Design review of an antibody Fv against fluorescence recovery protein

The target is a bacterial fluorescence recovery protein, with this sequence: MADLRWSHSEKEVARAAFDAALSRELAAIRKESVAMLERSATSVEVWQVHDFLSEKRDEVDRKYDYRYSVLISVFGRLLHEGWLNETDLTGISPEKLQLIQRSAAAWEKVDA

The site is mostly helical and rich in acidic side chains, interspersed with hydrophobic and basic ones. The starting Fv is: VH: QVQLVQSGAEVKKPGASVKVSCKASGYTFTKYYINWVRQAPGQGLEWMGLINPYSGNTNYAQKLQGRVTMTTDTSTSTAYMELRSLRSDDTAVYYCARSYLYRSFRYWGQGTLVTVSS VL: DIQMTQSPSSLSASVGDRVTITCKASQNIEYFLGWYQQKPGKAPKRLIYSASLRSSGVPSRFSGSGSGTEFTLTISNLQPEDFATYYCQQTDNPPWTFGQGTKLEIK

Backbone model:
């Protein structure tokens, strides 16, 4: 397996892409939370919004792992889930982009 | 493998109710929305609403408000759609479909034909 | 509500042709758009998600493009199994509206 290194410029692109994907996913979670609050009819249903946010926080914390050793897999998942677009990765080497695309294809097969 | 298996076809009279089931397997049921989409004969797809199985929260198409109820049973990984006060123009194939938040529908049930006739 | 307008509503083509279907959104939906294929008596099958990403098992002759308000599905080297009805769908804001559909028929 070839050593994967991230150049300074690639690290800048990677950080921006990671942050953009996170922002998009948090915006979607915010939209759902607002909708849940607007439809809650009982006090128990209000606490369901807390439970939803807690589960999403845990999921986001596990998914958004900014370690270069796993970043190909992270971006592959984010691309598959639609929080990331290939244009966000402009400036990443063709080799890394292909690995990210293969990772996305693998997520498509196992999407659970 | 992800599968959504729906209950069988139904024939109803105007004014009756119908409840269609959608049993999910092959994934964590509470992580994904279940959407309901219908298609009248020879017509396009019409989104009816969704339910978040984690919270039980629903979002219904405006034209169906007051007539539709979507529920889930997490112990059986099954979603339900009930449509009340049926009219002849409710005759359609009813589909369930899975989505993650605001993403497109990757997995669909096989459809359930509901015929409303006097 | 976000309206999705497909064009054309129907078209005829021959095996081997390249066809293009357009979908316009009534407001900016970024890239939150899917394309579906439906054959008679069958559930819709997702072809494209996030405007340009092919679902698993979808042949490379299907491609999606666009962002914002205008989107295109292109089918190259048309095959007999591609004669079906195609729908776009936005997933930016509820309700998750579909285009009215495009029926692709064999010439």
């Amino acid at each position: 397996m070839a050593d994967l290194r991230w150049s300074h410029s690639e690290k800048e692109v990677a950080r921006a892409a990671f942050d953009a994907a996170l922002s998009r996913e948090l915006a979607a979670i915010r939209k759902e939370s607002v909708a849940m609050l607007e439809r809650s009819a009982t006090s128990v249903e209000v606490w369901q919004v807390h439970d939803f946010l807690s589960e999403k926080r845990d999921e986001v914390d596990r998914k958004y792992d900014y370690r270069y050793s796993v970043l190909i897999s992270v971006f592959g998942r984010l691309l598959h889930e639609g929080w990331l677009n290939e244009t966000d990765l402009t400036g990443i080497s063709p080799e890394k982009l292909q690995l990210i695309q293969r990772s996305a294809a693998a997520w498509e097969k196992v999407d659970a | 493998q992800v599968q959504l298996v729906q209950s069988g076809a139904e024939v109803k009279k105007p004014g009756a109710s119908v409840k269609v089931s959608c049993k999910a397997s092959g994934y964590t049921f509470t992580k994904y929305y279940i959407n309901w989409v219908r298609q009248a004969p020879g017509q396009g797809l019409e989104w009816m609403g969704l339910i978040n199985p984690y919270s039980g929260n629903t979002n219904y198409a405006q034209k169906l408000q007051g007539r539709v109820t979507m529920t889930t049973d997490t112990s059986t990984s099954t979603a339900y759609m009930e449509l009340r006060s049926l009219r002849s123009d409710d005759t359609a194939v009813y589909y369930c479909a899975r989505s993650y938040l605001y993403r497109s529908f990757r997995y669909w049930g096989q459809g359930t034909l509901v015929t409303v006739s006097s | 509500d976000i309206q999705m307008t497909q064009s054309p509503s129907s078209l005829s083509a021959s095996v081997g042709d390249r066809v293009t279907i357009t979908c316009k959104a009534s407001q900016n939906i970024e890239y939150f758009l899917g394309w579906y294929q439906q054959k008679p008596g069958k559930a819709p099958k997702r072809l494209i998600y996030s405007a340009s990403l092919r679902s698993s098992g979808v042949p490379s002759r299907f491609s999606g493009s666009g962002s914002g308000t205008e989107f295109t599905l292109t089918i190259s080297n048309l095959q007999p199994e591609d004669f079906a009805t195609y729908y776009c769908q936005q997933t930016d804001n509820p309700p998750w509206t579909f285009g009215q559909g495009t029926k692709l028929e064999i010439k």

Numbering is sequential along each chain. Binder residues are marked heavy or light, and unmarked residues belong to the target. All structures and changes in binding are computed, and none is confirmed by measurement.

The first variant, light Y49D + light S50V, replaces a tyrosine that packs against and hydrogen-bonds to H80, and a serine that grazes G82 and N85. Computed binding goes down relative to the start. No reliable pose emerges, so losing the ring against H80 is only a possible cause.

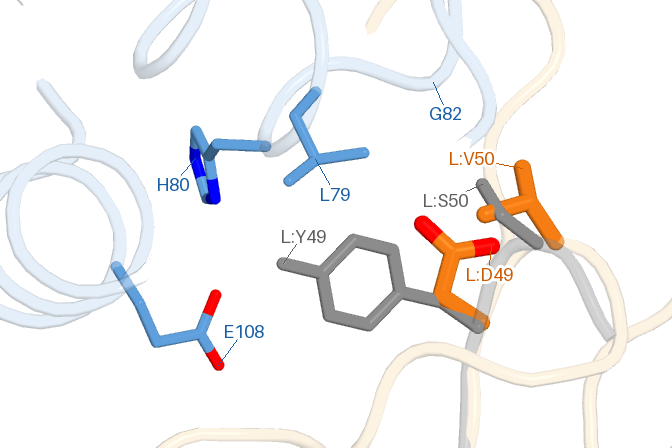
Light Y49D + light S50V is overlaid on the earlier pose near H80 and G82, with old side chains gray, new ones orange and target residues blue. Dashes in these pictures mark polar contacts in a single prediction; some don't hold up in repeat predictions, and the text doesn't count them.

Heavy Y27L + heavy N57D changes a tyrosine resting on A112 and an asparagine that touches M36 and hydrogen-bonds to R39. It underperforms the start in silico. Its placement is uncertain, but the aspartate may be repelled by nearby E32.

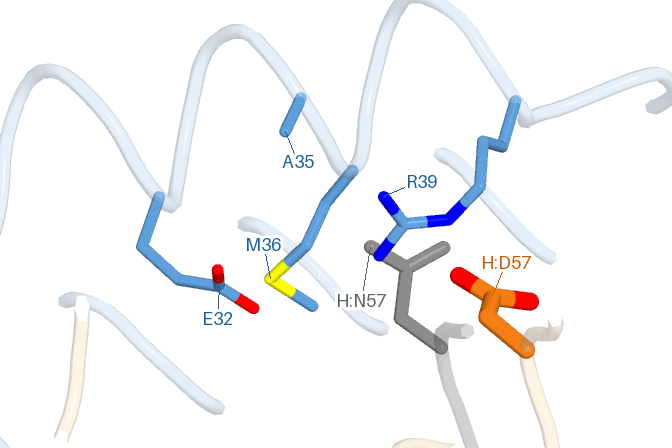
Heavy N57D is shown with E32, M36 and R39.

Heavy Y54F + heavy Y102F removes two hydroxyls. The first tyrosine contacts F52 and hydrogen-bonds to the D51 backbone, while the second lies against A28 and K31. Predicted affinity increases, and this becomes the running best. Both rings keep their neighbours, and the heavy S55 backbone gains a hydrogen bond to R39. A less polar ring may suit A28 and the aliphatic stem of K31, though neither substitution is tested alone.

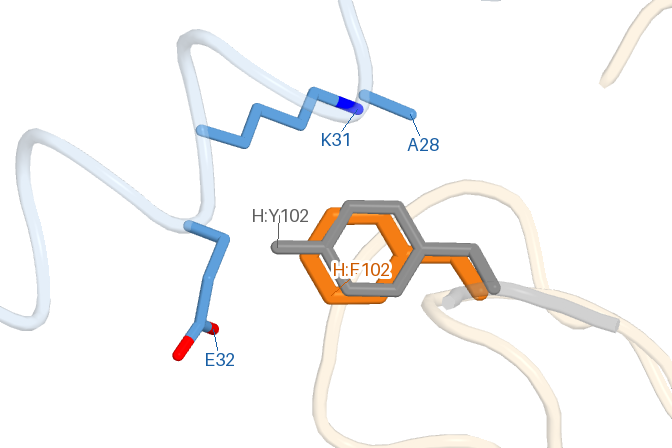
Heavy Y102F is shown with A28, K31 and E32.

In heavy Y32Q + light Y49W, the outgoing tyrosines hydrogen-bond to the A112 backbone and to H80, respectively. The modelled interaction gets much weaker, with no dependable pose. Disturbing two polar anchors at once may be responsible.

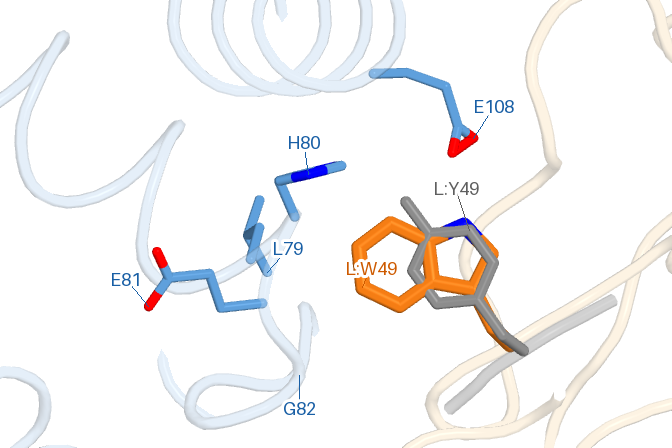
Light Y49W is shown with L79, H80 and E108.

Heavy L101F + light S50K enlarges a leucine lying against W83 and the serine at the edge of G82 and N85. Computed binding goes down sharply. Without a settled structure, the cause could be either a poorly fitting ring or a crowded lysine.

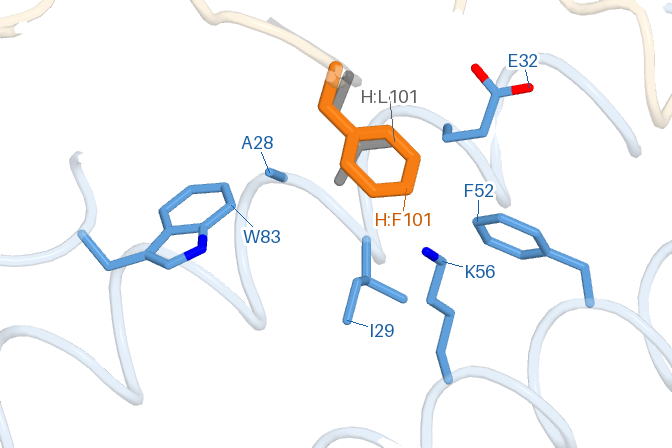
Heavy L101F is overlaid on the earlier pose near I29, E32 and W83.

Heavy N52D + heavy F102M alters an asparagine hydrogen-bonded to E32 and the ring on A28 and K31. The pair is predicted to diminish binding. The aspartate makes no lasting contact, the methionine touches A28 and W83, and heavy F54 leaves D51 and F52. Offering E32 an acid in place of a hydrogen-bond donor probably contributes.

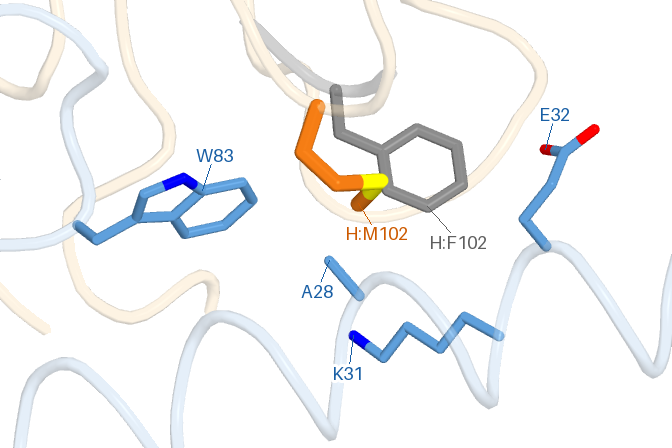
Heavy F102M is shown with A28, K31 and W83.

Heavy F102W + light E30D enlarges that same ring and shortens a glutamate salt-bridged to R24. Predicted affinity decreases. The geometry is unresolved, but the indole may be too large or the aspartate too short.

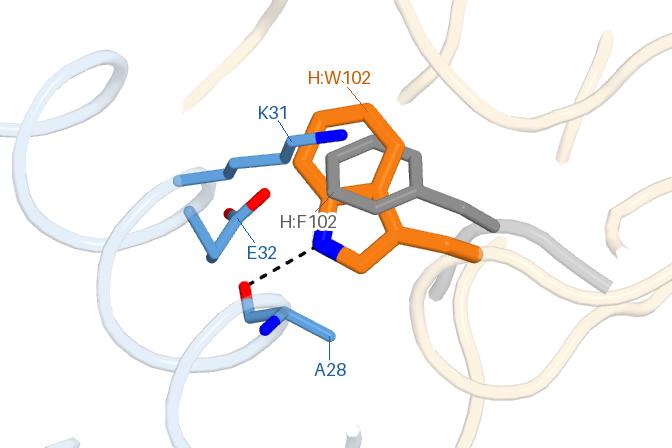
Heavy F102W is shown with A28, K31 and E32.

Heavy Y33K + heavy N57F replaces a tyrosine hydrogen-bonded to E32 and the asparagine lying along A35, M36 and R39. This variant underperforms in silico. The lysine forms a salt bridge with E32 and the phenylalanine meets R39, but heavy N52 loses its bond to E32 and heavy S55 releases M36 and R39. The new charge pair apparently cannot pay for the disturbed loop.

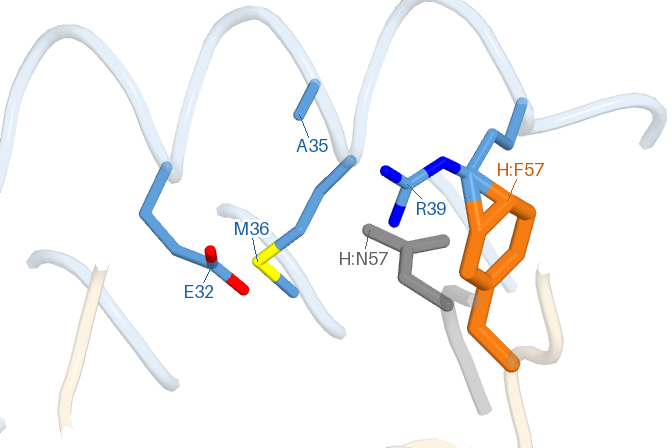
Heavy N57F is shown with A35, M36 and R39.

Heavy G56F + heavy R106Y changes a glycine whose backbone bonds to R39, and an arginine that pairs with E108 and bonds to the E108 and D111 backbones. Predicted affinity decreases steeply, and no credible pose remains. Lost charge pairing and lost loop flexibility are both plausible causes.

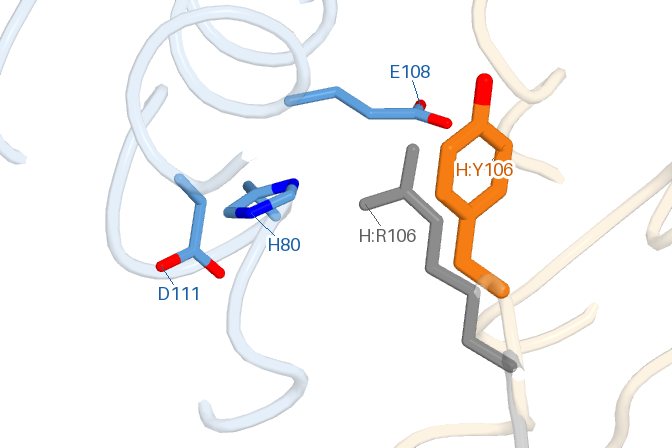
Heavy R106Y is shown with H80, E108 and D111.

Heavy S55R replaces a serine that sits against M36 and bonds through its backbone to R39. The modelled interaction gets far weaker. The Fv cannot be placed reliably, perhaps because arginine is too bulky here.

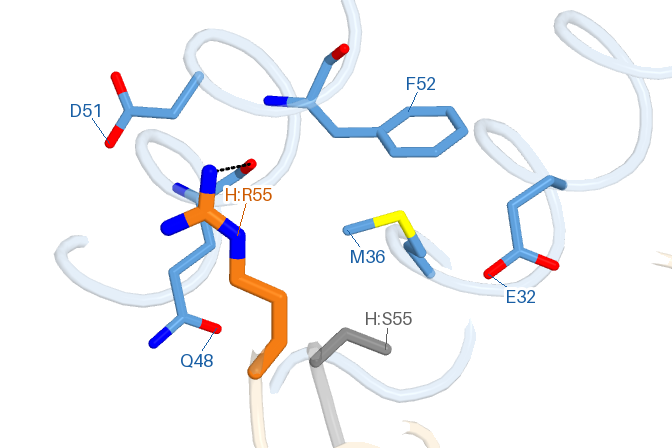
Heavy S55R is shown with E32, M36 and F52.

Heavy N57P + light Y31K changes the asparagine along A35, M36 and R39, and a tyrosine that packs and hydrogen-bonds between R24 and the G82 to N85 loop. Computed binding goes down greatly, leaving no clear pose. Proline may distort its own loop, while lysine gives up ring packing and brings a like charge toward R24.

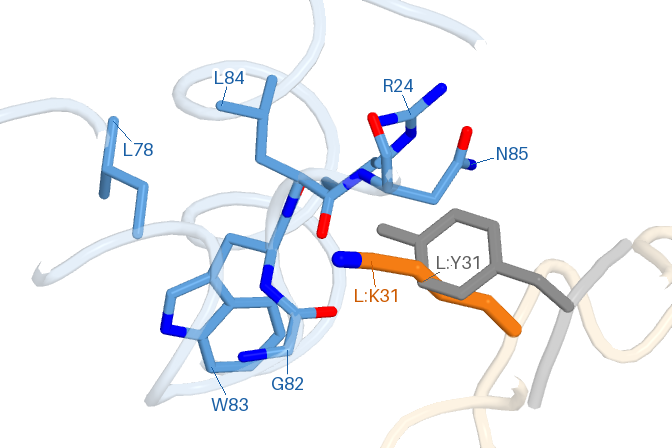
Light Y31K is shown with R24, G82 and N85.

Heavy L101W exchanges the leucine on W83 for tryptophan. It strongly outperforms the running best in silico and is carried forward. The indole spans A28, I29, E32 and W83, and heavy S55 and heavy N57 gain hydrogen bonds to E32. It probably fills a hollow that leucine leaves partly empty, outweighing losses such as the bond from heavy Y100 to K56.

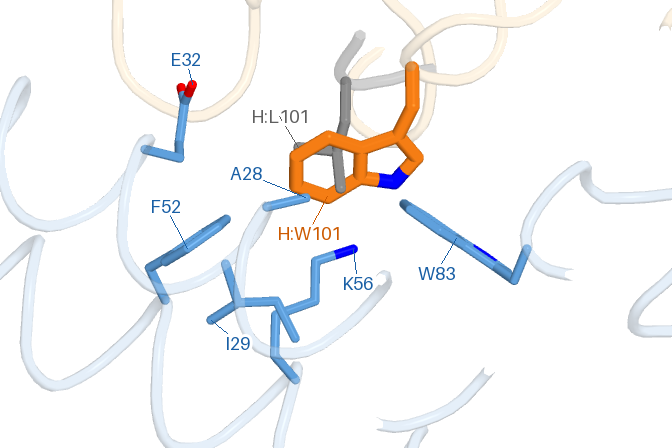
Heavy L101W is shown with A28, I29, E32 and W83.

Heavy W101L + heavy R106S removes that broadly packed indole and the arginine paired with E108. Together they are predicted to diminish binding severely. No trustworthy pose results, and the preceding variant suggests that the reversion accounts for at least part of the loss.

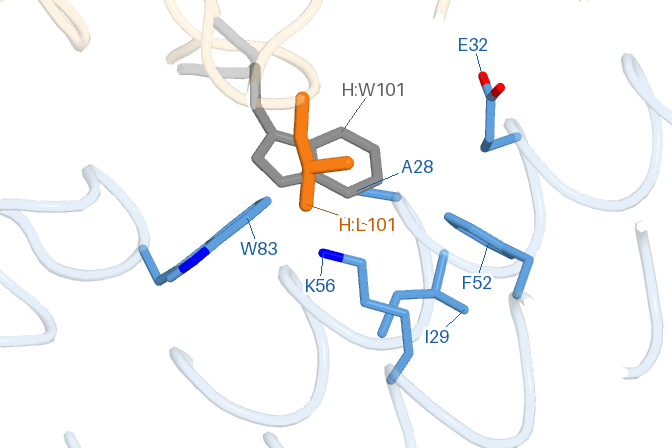
Heavy W101L is shown with A28, I29, E32 and W83.

Heavy N57V + heavy R103S replaces the asparagine now bonded to E32, and an arginine that contacts H80 and E81 and pairs with D111. Computed binding is about level, so the running best stays. Valine keeps the packing on A35 and M36, while serine makes no lasting contact. New contacts from heavy F54 to D51 and heavy G56 to R39 may offset the losses.

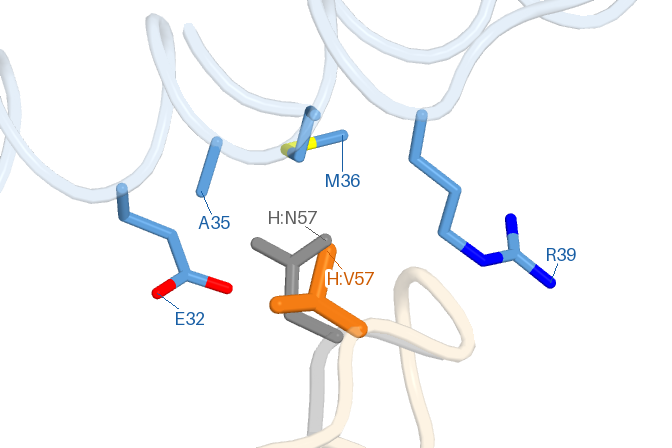
Heavy N57V is shown with E32, A35 and M36.

Light Y31H + light Y49W swaps the tyrosines on the G82 to N85 loop and on H80 for other aromatics. Predicted affinity decreases markedly. Histidine bonds to G82 and N85 but no longer packs against G82 or L84, and tryptophan touches L79 and H80 without the hydrogen bond. Light S50 also loses its bond to N85. Tyrosine's combination of ring and hydroxyl seems to matter at one or both positions.

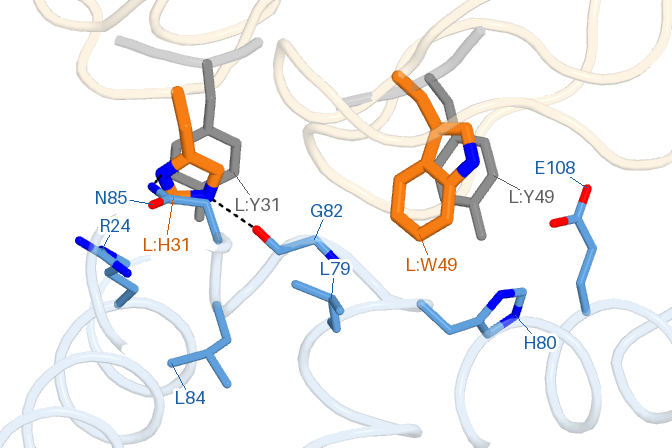
Light Y31H + light Y49W is shown with L79, H80, G82 and N85.

Light S55T adds a methyl to a serine that only brushes E108. The modelled interaction is essentially unchanged, and the substitution is not kept. Threonine is just as peripheral, which probably explains the indifference.

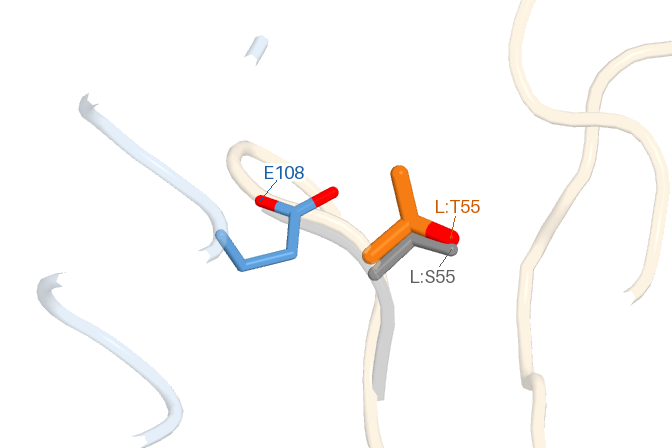
Light S55T is shown with E108.

Heavy F54Y + light S56Y restores the hydroxyl on the ring against F52 and enlarges a serine that touches E108 and bonds to it through the backbone. The pair is predicted to boost binding and becomes the running best. Heavy Y54 adds packing on M36 and hydrogen bonds to Q48 and the F52 backbone, while light Y56 keeps E108 and reaches K109. Either could supply the gain.

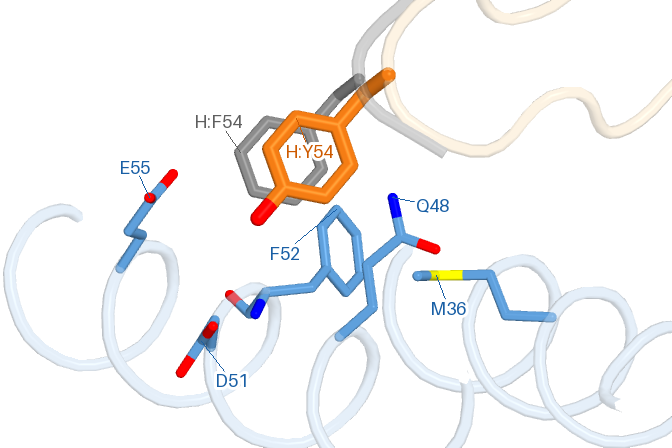
Heavy F54Y is shown with M36, Q48 and F52.

Heavy N57D + light Y56S changes the asparagine on E32, A35 and M36 and the tyrosine on E108 and K109. Computed binding goes down sharply. The aspartate pairs with R39 but sits close to E32, whereas the serine keeps the tyrosine's partners. Repulsion from E32 is therefore the likelier cause, though it is not isolated.

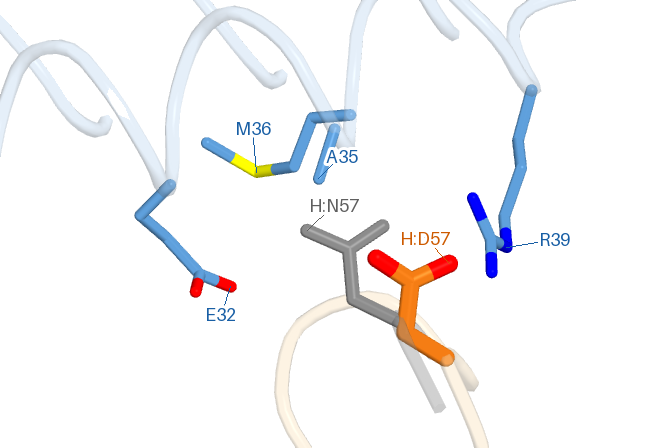
Heavy N57D is shown with E32, M36 and R39.

The best design carries heavy L101W + heavy Y102F + light S56Y, with heavy 54 back at tyrosine. It far outperforms the start in silico and has a confidently modelled interface. Its sequence is: VH: QVQLVQSGAEVKKPGASVKVSCKASGYTFTKYYINWVRQAPGQGLEWMGLINPYSGNTNYAQKLQGRVTMTTDTSTSTAYMELRSLRSDDTAVYYCARSYWFRSFRYWGQGTLVTVSS VL: DIQMTQSPSSLSASVGDRVTITCKASQNIEYFLGWYQQKPGKAPKRLIYSASLRSYGVPSRFSGSGSGTEFTLTISNLQPEDFATYYCQQTDNPPWTFGQGTKLEIK

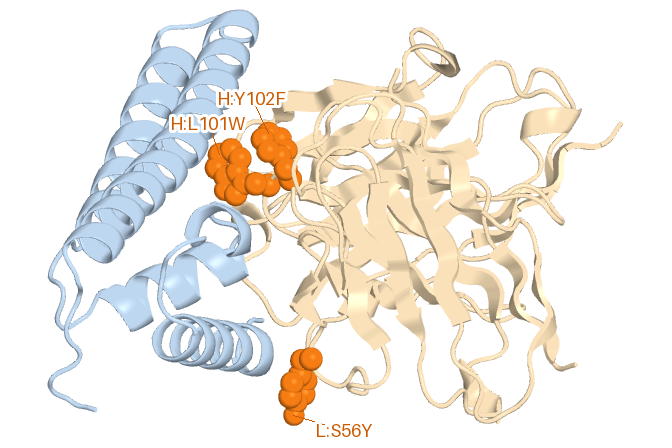
The final complex is shown with the target pale blue, the binder pale orange and side chains that differ from the start as orange spheres.

Above all, the predictions favor tryptophan at heavy 101, bridging A28, I29 and E32 to W83. Around E32 they favor neutral hydrogen-bond donors at heavy 52, 55 and 57, although valine at heavy 57 is tolerated in one pairing. Tyrosines suit light 31 on the G82 to N85 loop, light 49 on H80 and heavy 32 at the target's C terminus, while heavy R106 and light R46 complement E108. Phenylalanine at heavy 102 and tyrosines at heavy 54 and light 56 have support only from paired substitutions. The predictions argue against acids near E32, arginine at heavy 55, and removal of the anchoring tyrosines or heavy R106, with only the heavy 55 warning resting on a substitution made alone.